A surface that mixes acidic and basic side chains with small hydrophobic patches asks a binder to cover nonpolar groups without leaving nearby charges unpaired. A site on a helix-turn-helix transcriptional regulator from Eubacteriales posed this problem for a nanobody. All structures and changes in binding were computed, not measured.

Target sequence: MNVTYKKLWKLLIDKQITAADIRRATELSSCTMSKLRHDEPVSITVLLKVAAVLDCDISDMCEFEKSSVDR

Starting nanobody: QVQLQESGGGLVQAGGSLRLSCAVSGSTGRISRVDWYRQAPGKQRELVASLIGDHYTEYADSVKGRFTITRDNAKNTVYLQMNSLKPEDTAVYYCHAVEMAPGNPDAEYHYWGQGTQVTVSS

Modelled complex:
């Protein structure tokens, strides 16, 4: 079971908010932003900060998906 | 390609109010952030207020509770309501906008207005 943030990046385009302005408003590190970009788990606190800027719920930013590596 | 025009500046007595306007033209509607900056004579330009998206706001401590930034999307205009004005608020006020590149939230364009003078007399 993996997390994906594909919804987040589409939501930024729809709301017209840049990744740099998310980072500016949330004060997240470049490391944390890289994790969001590469579908790596982040803390719930990070997701709360981003949701506050975007005025959305956690389900608008991410979802779980089955691992493609079933070997 | 985006153009910003400030208006609403002028002379006002201490304790008074002004509303600045920043009209945005030439935009395809991808403005991520609008800021107000100010610069008093002999001082560095300082951030006064920011609006990210439609609702997320930040203010300089010196203006918190007195200034309010808002957006009217129908008019493509951002306002700075300035209440309880003090002589130390005297400055040229500049509008600054950040535009998201088409379909690419990792790329930004920056735009500045020419400024509007605000003078607060005691």
């Amino acid at each position: 079971m993996n997390v994906t943030y594909k919804k987040l990046w589409k939501l930024l385009i729809d709301k017209q908010i840049t990744a740099a302005d998310i980072r500016r408003a949330t004060e997240l590190s470049s490391c944390t932003m890289s994790k969001l970009r590469h579908d790596e788990p982040v803390s719930i606190t990070v997701l709360l900060k981003v949701a506050a800027v975007l005025d959305c719920d956690i389900s608008d930013m991410c979802e779980f998906e089955k691992s493609s590596v079933d070997r | 390609q985006v153009q910003l025009q400030e208006s609403g500046g002028g002379l006002v007595q201490a304790g008074g109010s002004l509303r600045l306007s920043c009209a945005v033209s030439g935009s395809t509607g991808r403005i991520s952030r609008v800021d107000w900056y100010r610069q008093a004579p002999g001082k560095q330009r300082e951030l006064v207020a920011s609006l990210i998206g439609d609702h997320y706001t930040e203010y300089a401590d010196s203006v918190k509770g007195r200034f309010t930034i808002t957006r009217d999307n129908a008019k493509n205009t951002v306002y700075l309501q300035m209440n309880s004005l003090k002589p130390e608020d005297t400055a040229v006020y500049y509008c600054h906008a950040v535009e998201m590149a088409p379909g690419n939230p990792d790329a930004e364009y920056h735009y500045w207005g020419q400024g509007t003078q605000v003078t607060v007399s005691s």

Numbering runs sequentially along each chain, not by an antibody scheme, and residues belong to the nanobody unless assigned to the target. Each step modified the best design so far, and substitutions were discarded unless stated otherwise.

## Step 1

The substitutions were p.Asp35Met, p.Gly53Arg and p.Glu108Trp. Asp35 and Gly53 had grazed target Arg24 and Ile17, respectively, and Glu108 had hydrogen-bonded to target Thr18. Predicted affinity turned out much lower. Met35 found no steady partner, Arg53 reached target Lys15, Gln16 and Ile17, and Trp108 lay against target Thr18 and Ala20 without hydrogen bonding. The added bulk may have displaced CDR1, where Arg30 and Ser32 lost hydrogen bonds.

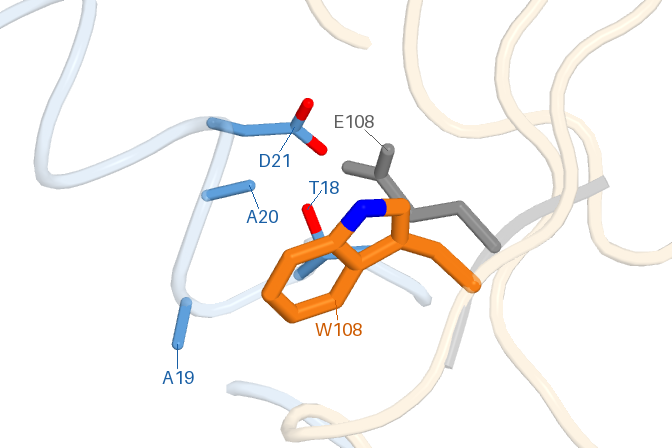
Substitution p.Glu108Trp near target Thr18 and Ala20, with the old side chain gray, the new one orange and target residues blue. Throughout, dashed lines are the polar contacts of just the one model drawn; the text counts only contacts that most of the models share.

## Step 2

In CDR1, p.Arg30His and p.Asp35Glu changed a residue bonded through its backbone to target Gln16 and another brushing target Arg24. Here the pair lowered predicted binding. His30 added a hydrogen bond to target Gln16 and Glu35 a salt bridge to target Arg24, but Ser32 lost target Ile17 and Thr18, which perhaps outweighed those gains.

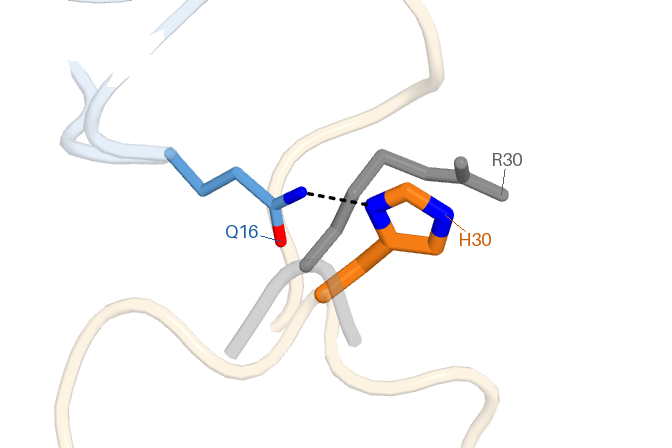
Substitution p.Arg30His beside target Gln16.

## Step 3

This step combined p.Ser32Ala and p.His55Met. Ser32 had hydrogen-bonded to target Asp21 and the target Thr18 backbone, and His55 to the target Ala52 backbone. Modelled binding came out weaker than for the best design so far. Ala32 rested on target Gln16 and Ile17, and Met55 on target Asp55. Neither replaced the hydrogen bonds, a likely cost.

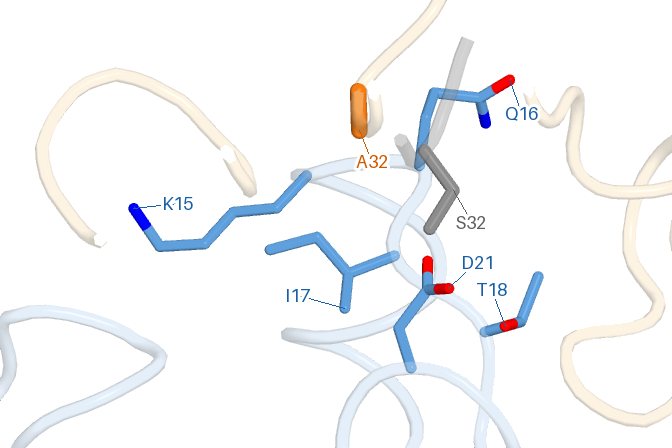
Substitution p.Ser32Ala among target Ile17, Thr18 and Asp21.

## Step 4

Before p.Tyr56Asn and p.Asp106Glu, Tyr56 in CDR2 had contacted target Ala25 and Val53, and Asp106 in CDR3 had paired with target Arg37. In the prediction, the variant looked like a better binder than the best design so far, and both substitutions were carried forward. Asn56 hydrogen-bonded to the target Val53 backbone, while the longer Glu106 kept the salt bridge and added packing against target Arg37. Either could have supplied the gain.

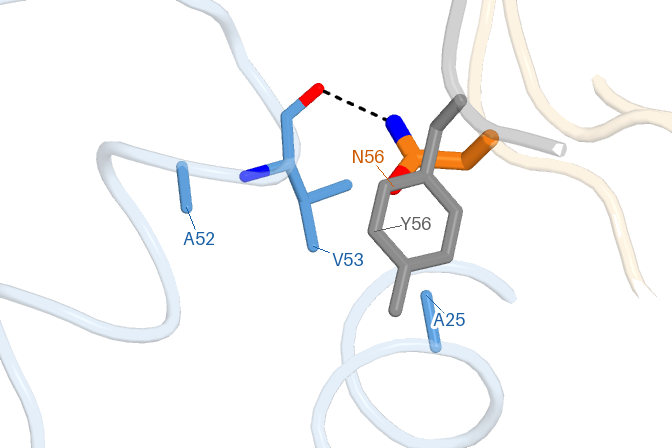
Substitution p.Tyr56Asn near target Ala25 and Val53.

## Step 5

In CDR3, p.Val98Ile and p.Gly103Ser altered residues that had only skimmed target Asp21 and Ile13, respectively. Computed affinity turned out lower. Both positions stayed peripheral, while Glu58 gained a salt bridge to target Arg24 and His55 lost its packing against target Asp55. These mixed changes offered no clear explanation.

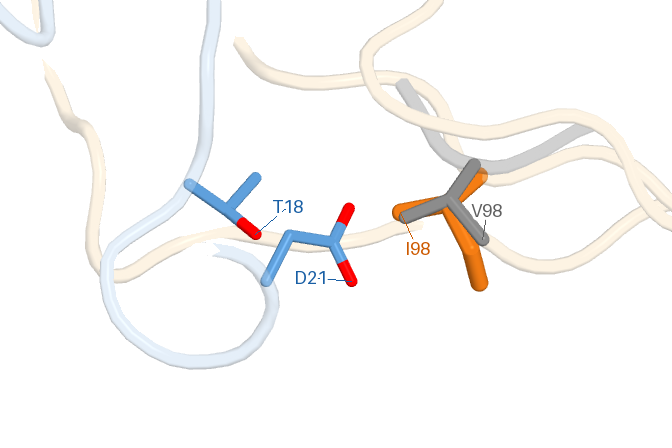
Substitution p.Val98Ile near target Thr18 and Asp21.

## Step 6

Next came p.Arg30Lys, p.Ile52Val and p.Val98Leu. Arg30 had leaned on target Gln16, Ile52 had covered target Asp21, Arg24 and Ala25, and Val98 had grazed target Asp21. Here the substitutions sharply lowered predicted binding. No reliable pose emerged, so contacts could not explain why such conservative changes cost so much.

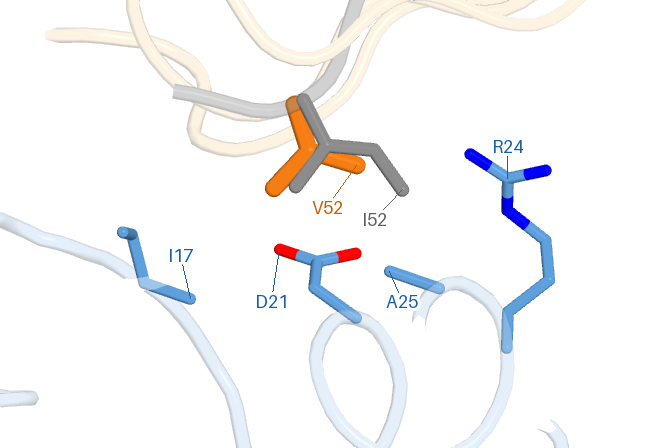
Substitution p.Ile52Val with target Asp21, Arg24 and Ala25.

## Step 7

This step paired p.Arg30Leu with p.Pro105Thr. Arg30 had touched target Gln16, while Pro105 had sat against target Leu12 and Ile13 and shared a backbone hydrogen bond with target Ala19. Computed binding came out far weaker than for the best design so far. The nanobody could not be placed with confidence, leaving the cause unresolved.

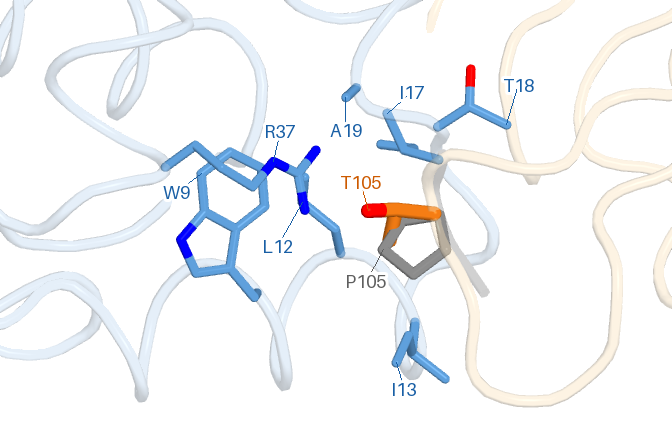
Substitution p.Pro105Thr with target Leu12, Ile13 and Ala19.

## Step 8

Within CDR1, p.Gly29Ser changed a glycine at the edge of target Gln16, and p.Arg33Leu replaced the salt-bridge partner of target Asp21. The modelled variant looked like a much worse binder than the best design so far. Its pose was uncertain, but leucine could offer no polar partner to target Asp21 or Arg24, a plausible penalty.

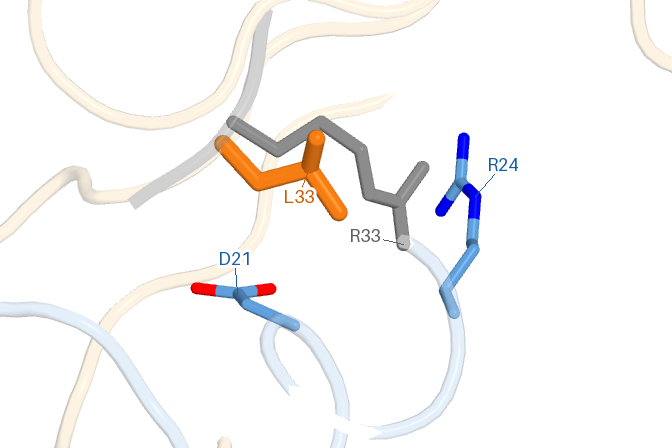
Substitution p.Arg33Leu with target Asp21 and Arg24.

## Step 9

Before p.Ile31Val and p.Glu108His, Ile31 had brushed target Gln16, and Glu108 had hydrogen-bonded to target Thr18 near the like-charged target Asp21. Predicted affinity turned out essentially unchanged. Val31 remained marginal, and His108 touched target Thr18 without the hydrogen bond. Relief from charge repulsion may have offset that loss in this combination.

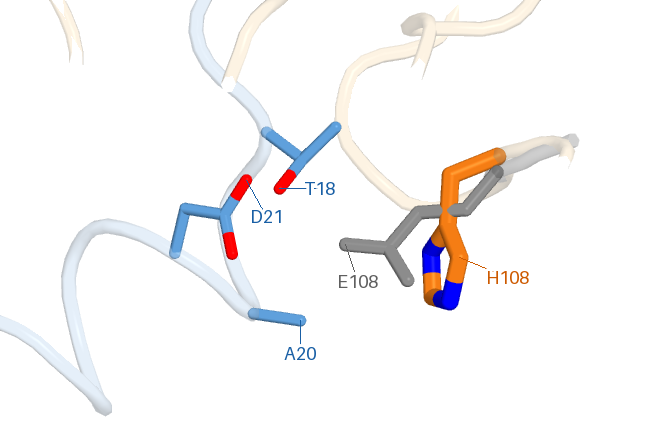
Substitution p.Glu108His near target Thr18 and Asp21.

## Step 10

The substitutions p.Ile31Leu and p.His55Arg changed residues that had grazed target Gln16 and rested on target Asp55, respectively. Here the pair raised predicted binding and was carried forward. Arg55 added a salt bridge to target Asp55, whereas Leu31 stayed peripheral. Charge pairing was the likelier cause, although neither substitution was tested alone.

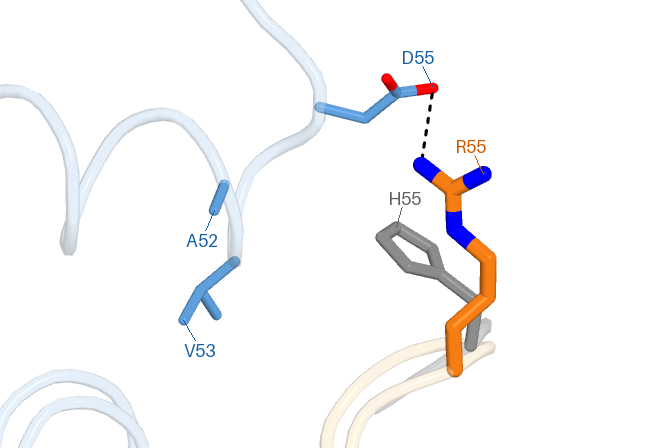
Substitution p.His55Arg near target Ala52 and Asp55.

## Step 11

In CDR3, p.Pro105Val and p.Glu106Asp replaced the proline lying on target Leu12 and Ile13 and the partner of target Arg37. Modelled binding came out about equal to that of the best design so far. Val105 still touched target Leu12 and kept the backbone bond to target Ala19, and Asp106 kept the salt bridge, which apparently sufficed.

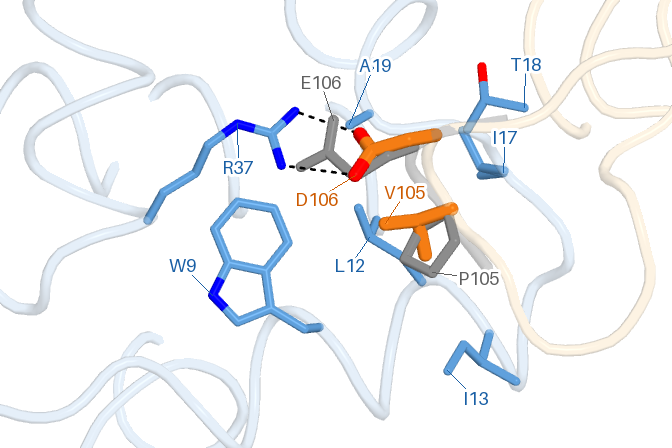
Substitutions p.Pro105Val and p.Glu106Asp with target Leu12, Ala19 and Arg37.

## Step 12

This step introduced p.Ser32Gly and p.Arg33Lys, at positions that had held target Asp21 by a hydrogen bond and a salt bridge. The computed variant looked like a far worse binder than the best design so far. Gly32 bonded backbone to backbone with target Gln16, and Lys33 touched target Asp21 without a salt bridge while remaining near the positive target Arg24. Depriving the carboxylate of these partners probably hurt.

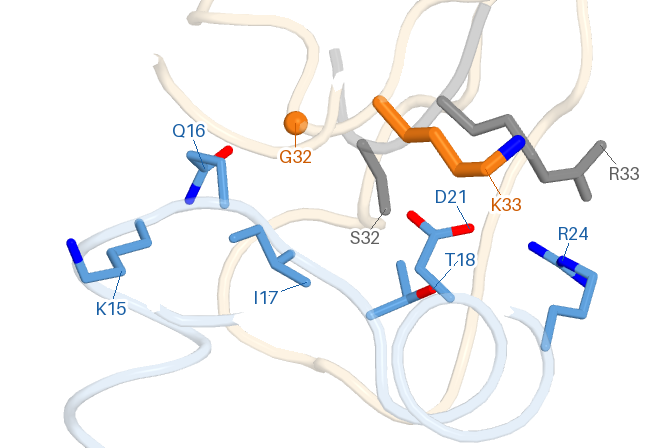
Substitutions p.Ser32Gly and p.Arg33Lys with target Gln16, Asp21 and Arg24.

## Step 13

The substitutions p.Arg30Ile and p.Glu108His altered residues contacting target Gln16 and Thr18, respectively. Predicted affinity turned out lower. Ile30 made a backbone hydrogen bond to target Gln16 but no longer packed there, and His108 scarcely reached target Thr18. The looser histidine contact might explain the difference from step 9.

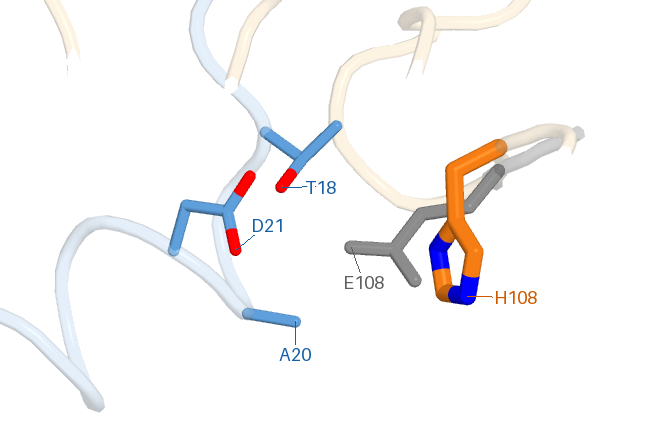
Substitution p.Glu108His near target Thr18 and Ala20.

## Step 14

This step combined p.Arg33Ser, p.Val98Ile and p.Gly103Asn. Arg33 had paired with target Asp21 beside the like-charged target Arg24, while Val98 and Gly103 had skimmed target Asp21 and Ile13. Here the substitutions kept predicted binding steady. Ile98 and Asn103 stayed marginal, Ser33 hydrogen-bonded to target Asp21 and Arg24, and Asp35 and Ser50 also engaged that arginine. This polar network may have compensated for the lost salt bridge.

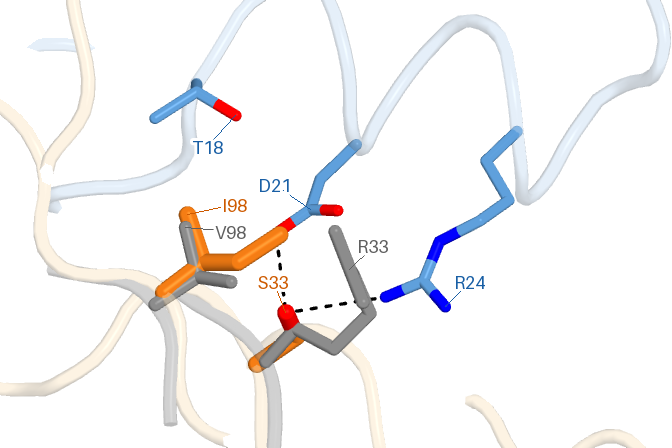
Substitutions p.Arg33Ser and p.Val98Ile with target Asp21 and Arg24.

## Step 15

CDR2 received p.Ile52Tyr and the reversions p.Arg55His and p.Asn56Tyr. Ile52 had covered target Asp21, Arg24 and Ala25, Arg55 had paired with target Asp55, and Asn56 had by now settled on target Ala25. Modelled binding came out stronger than for the best design so far, and all three were carried forward.

Tyr52 kept the packing and hydrogen-bonded to target Arg24, which also gained Asp35 and Ser50 as partners. His55 bonded to the target Ala52 backbone, and Tyr56 covered target Ala25, Ala52 and Val53. Broader aromatic packing and a better-paired arginine probably outweighed the surrendered salt bridge.

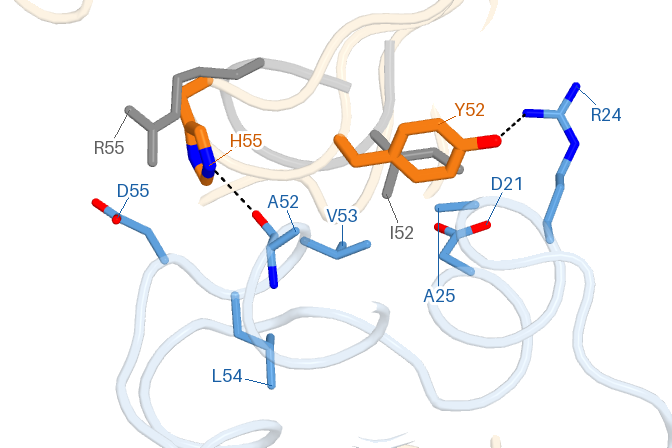
Substitutions p.Ile52Tyr and p.Arg55His with target Arg24, Ala52 and Asp55.

## Step 16

Next were p.Gly29Asp, p.Arg33Lys and p.Gly103Ser. The glycines had brushed target Gln16 and Ile13, and Arg33 had paired with target Asp21. In the prediction, the variant looked like a much worse binder than the best design so far. No dependable pose was available to explain this, although Lys33 and Ser103 had each appeared in an earlier setback.

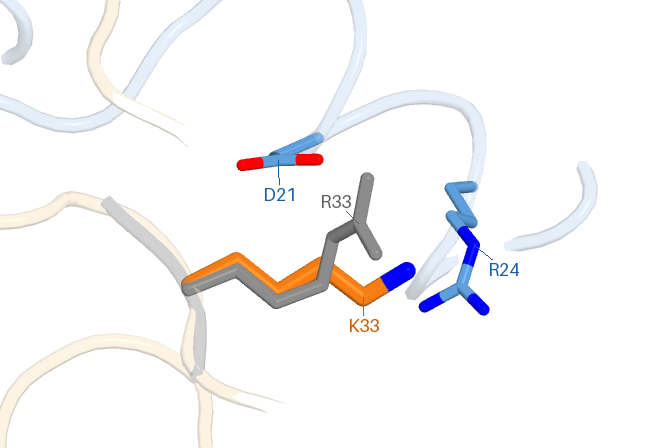
Substitution p.Arg33Lys, laid onto the earlier design's pose, with target Asp21 and Arg24.

## Step 17

Before p.Ser32Ala and p.Glu58Asp, Ser32 had engaged target Ile17, Thr18 and Asp21, and Glu58 had grazed target Ala25. Computed affinity turned out far lower. Ala32 made only glancing contacts, and Asp58 had no stable partner. As in steps 3 and 12, loss of the serine hydroxyl was a likely contributor.

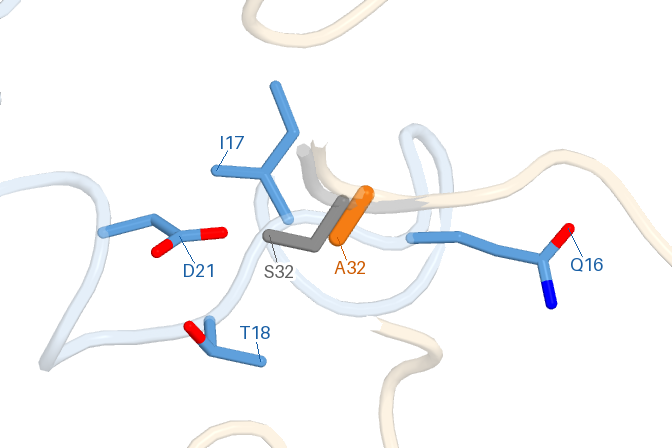
Substitution p.Ser32Ala among target Ile17, Thr18 and Asp21.

## Step 18

The substitutions p.Leu31Val and p.Glu58Gln changed residues in light contact with target Gln16 and Ala25, respectively. Here the pair lowered predicted binding. Gln58 hydrogen-bonded to the target Ala25 backbone, but Val31 lost steady contact. Its neighbours Arg30 and Ser32 found new hydrogen bonds while losing their packing against target Gln16 and Ile17, suggesting a less snug CDR1.

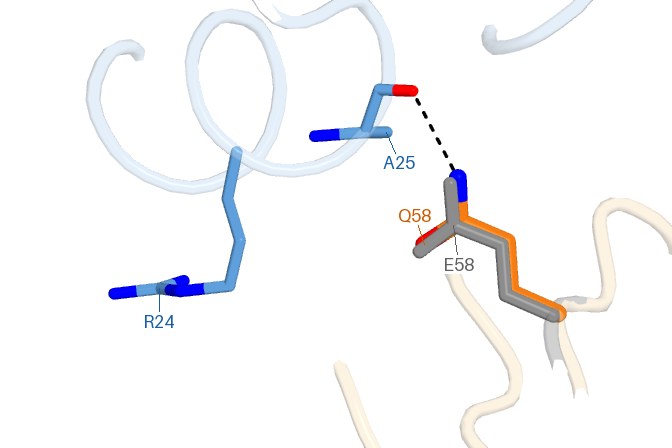
Substitution p.Glu58Gln near target Arg24 and Ala25.

## Step 19

This step paired p.Gly29Ser with p.Arg30Gln. Gly29 had skimmed target Gln16, which Arg30 had held by packing and a backbone hydrogen bond. Modelled binding came out about equal to that of the best design so far. Ser29 made no lasting contact, and Gln30 lost the hydrogen bond but preserved the packing, which may have been enough.

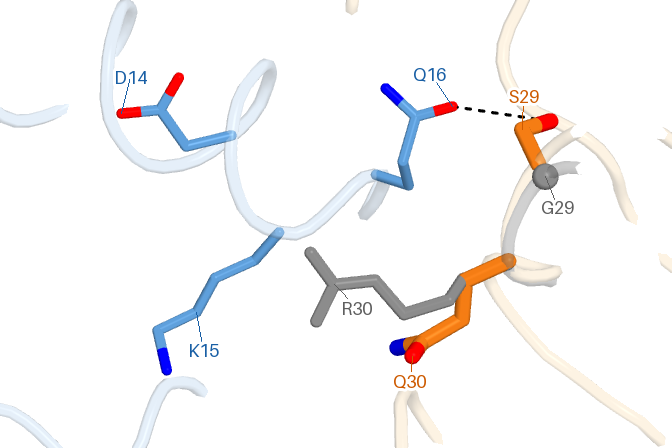
Substitutions p.Arg30Gln and p.Gly29Ser near target Lys15 and Gln16.

## What the predictions favored

The best design overall came from step 15 and differed from the start by p.Ile31Leu, p.Ile52Tyr and p.Asp106Glu. Its predicted binding was far stronger than that of the start, and its interface was modelled with confidence.

Final nanobody: QVQLQESGGGLVQAGGSLRLSCAVSGSTGRLSRVDWYRQAPGKQRELVASLYGDHYTEYADSVKGRFTITRDNAKNTVYLQMNSLKPEDTAVYYCHAVEMAPGNPEAEYHYWGQGTQVTVSS

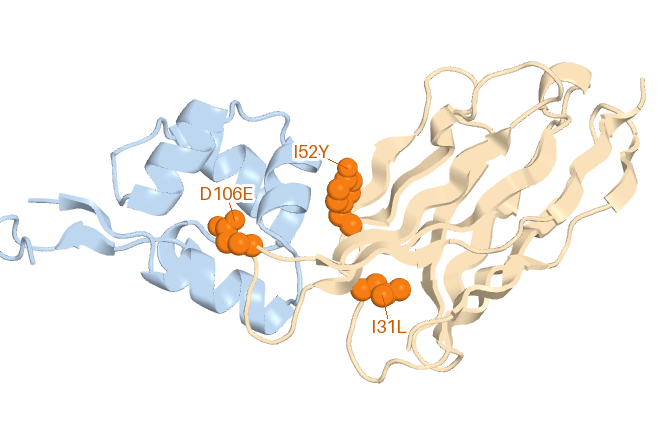
The final complex, with the target pale blue, the nanobody pale orange and side chains differing from the start as orange spheres.

Because substitutions were always made in groups, preferences at single positions remained inferences. The predictions favored polar partners for target Asp21 and Arg24: serine at nanobody position 32, arginine at 33 (serine was tolerated), and Asp35, Ser50 and Tyr52 around the target arginine. Nearby, His55 and Tyr56 supplied a hydrogen bond and aromatic cover at target Ala25, Ala52 and Val53. In CDR3, Met100 and proline or valine at 105 met the hydrophobic patch at target Leu12 and Ile13, an acid at 106 paired with target Arg37, and Glu108 bonded to target Thr18. Arginine or glutamine at 30 maintained packing against target Gln16.

The predictions disfavored variants that removed the Ser32 hydroxyl, placed leucine or lysine at 33, or put an aliphatic side chain at 30. New contacts, even salt bridges, did not pay off when Ser32 was loosened from target Ile17 and Thr18.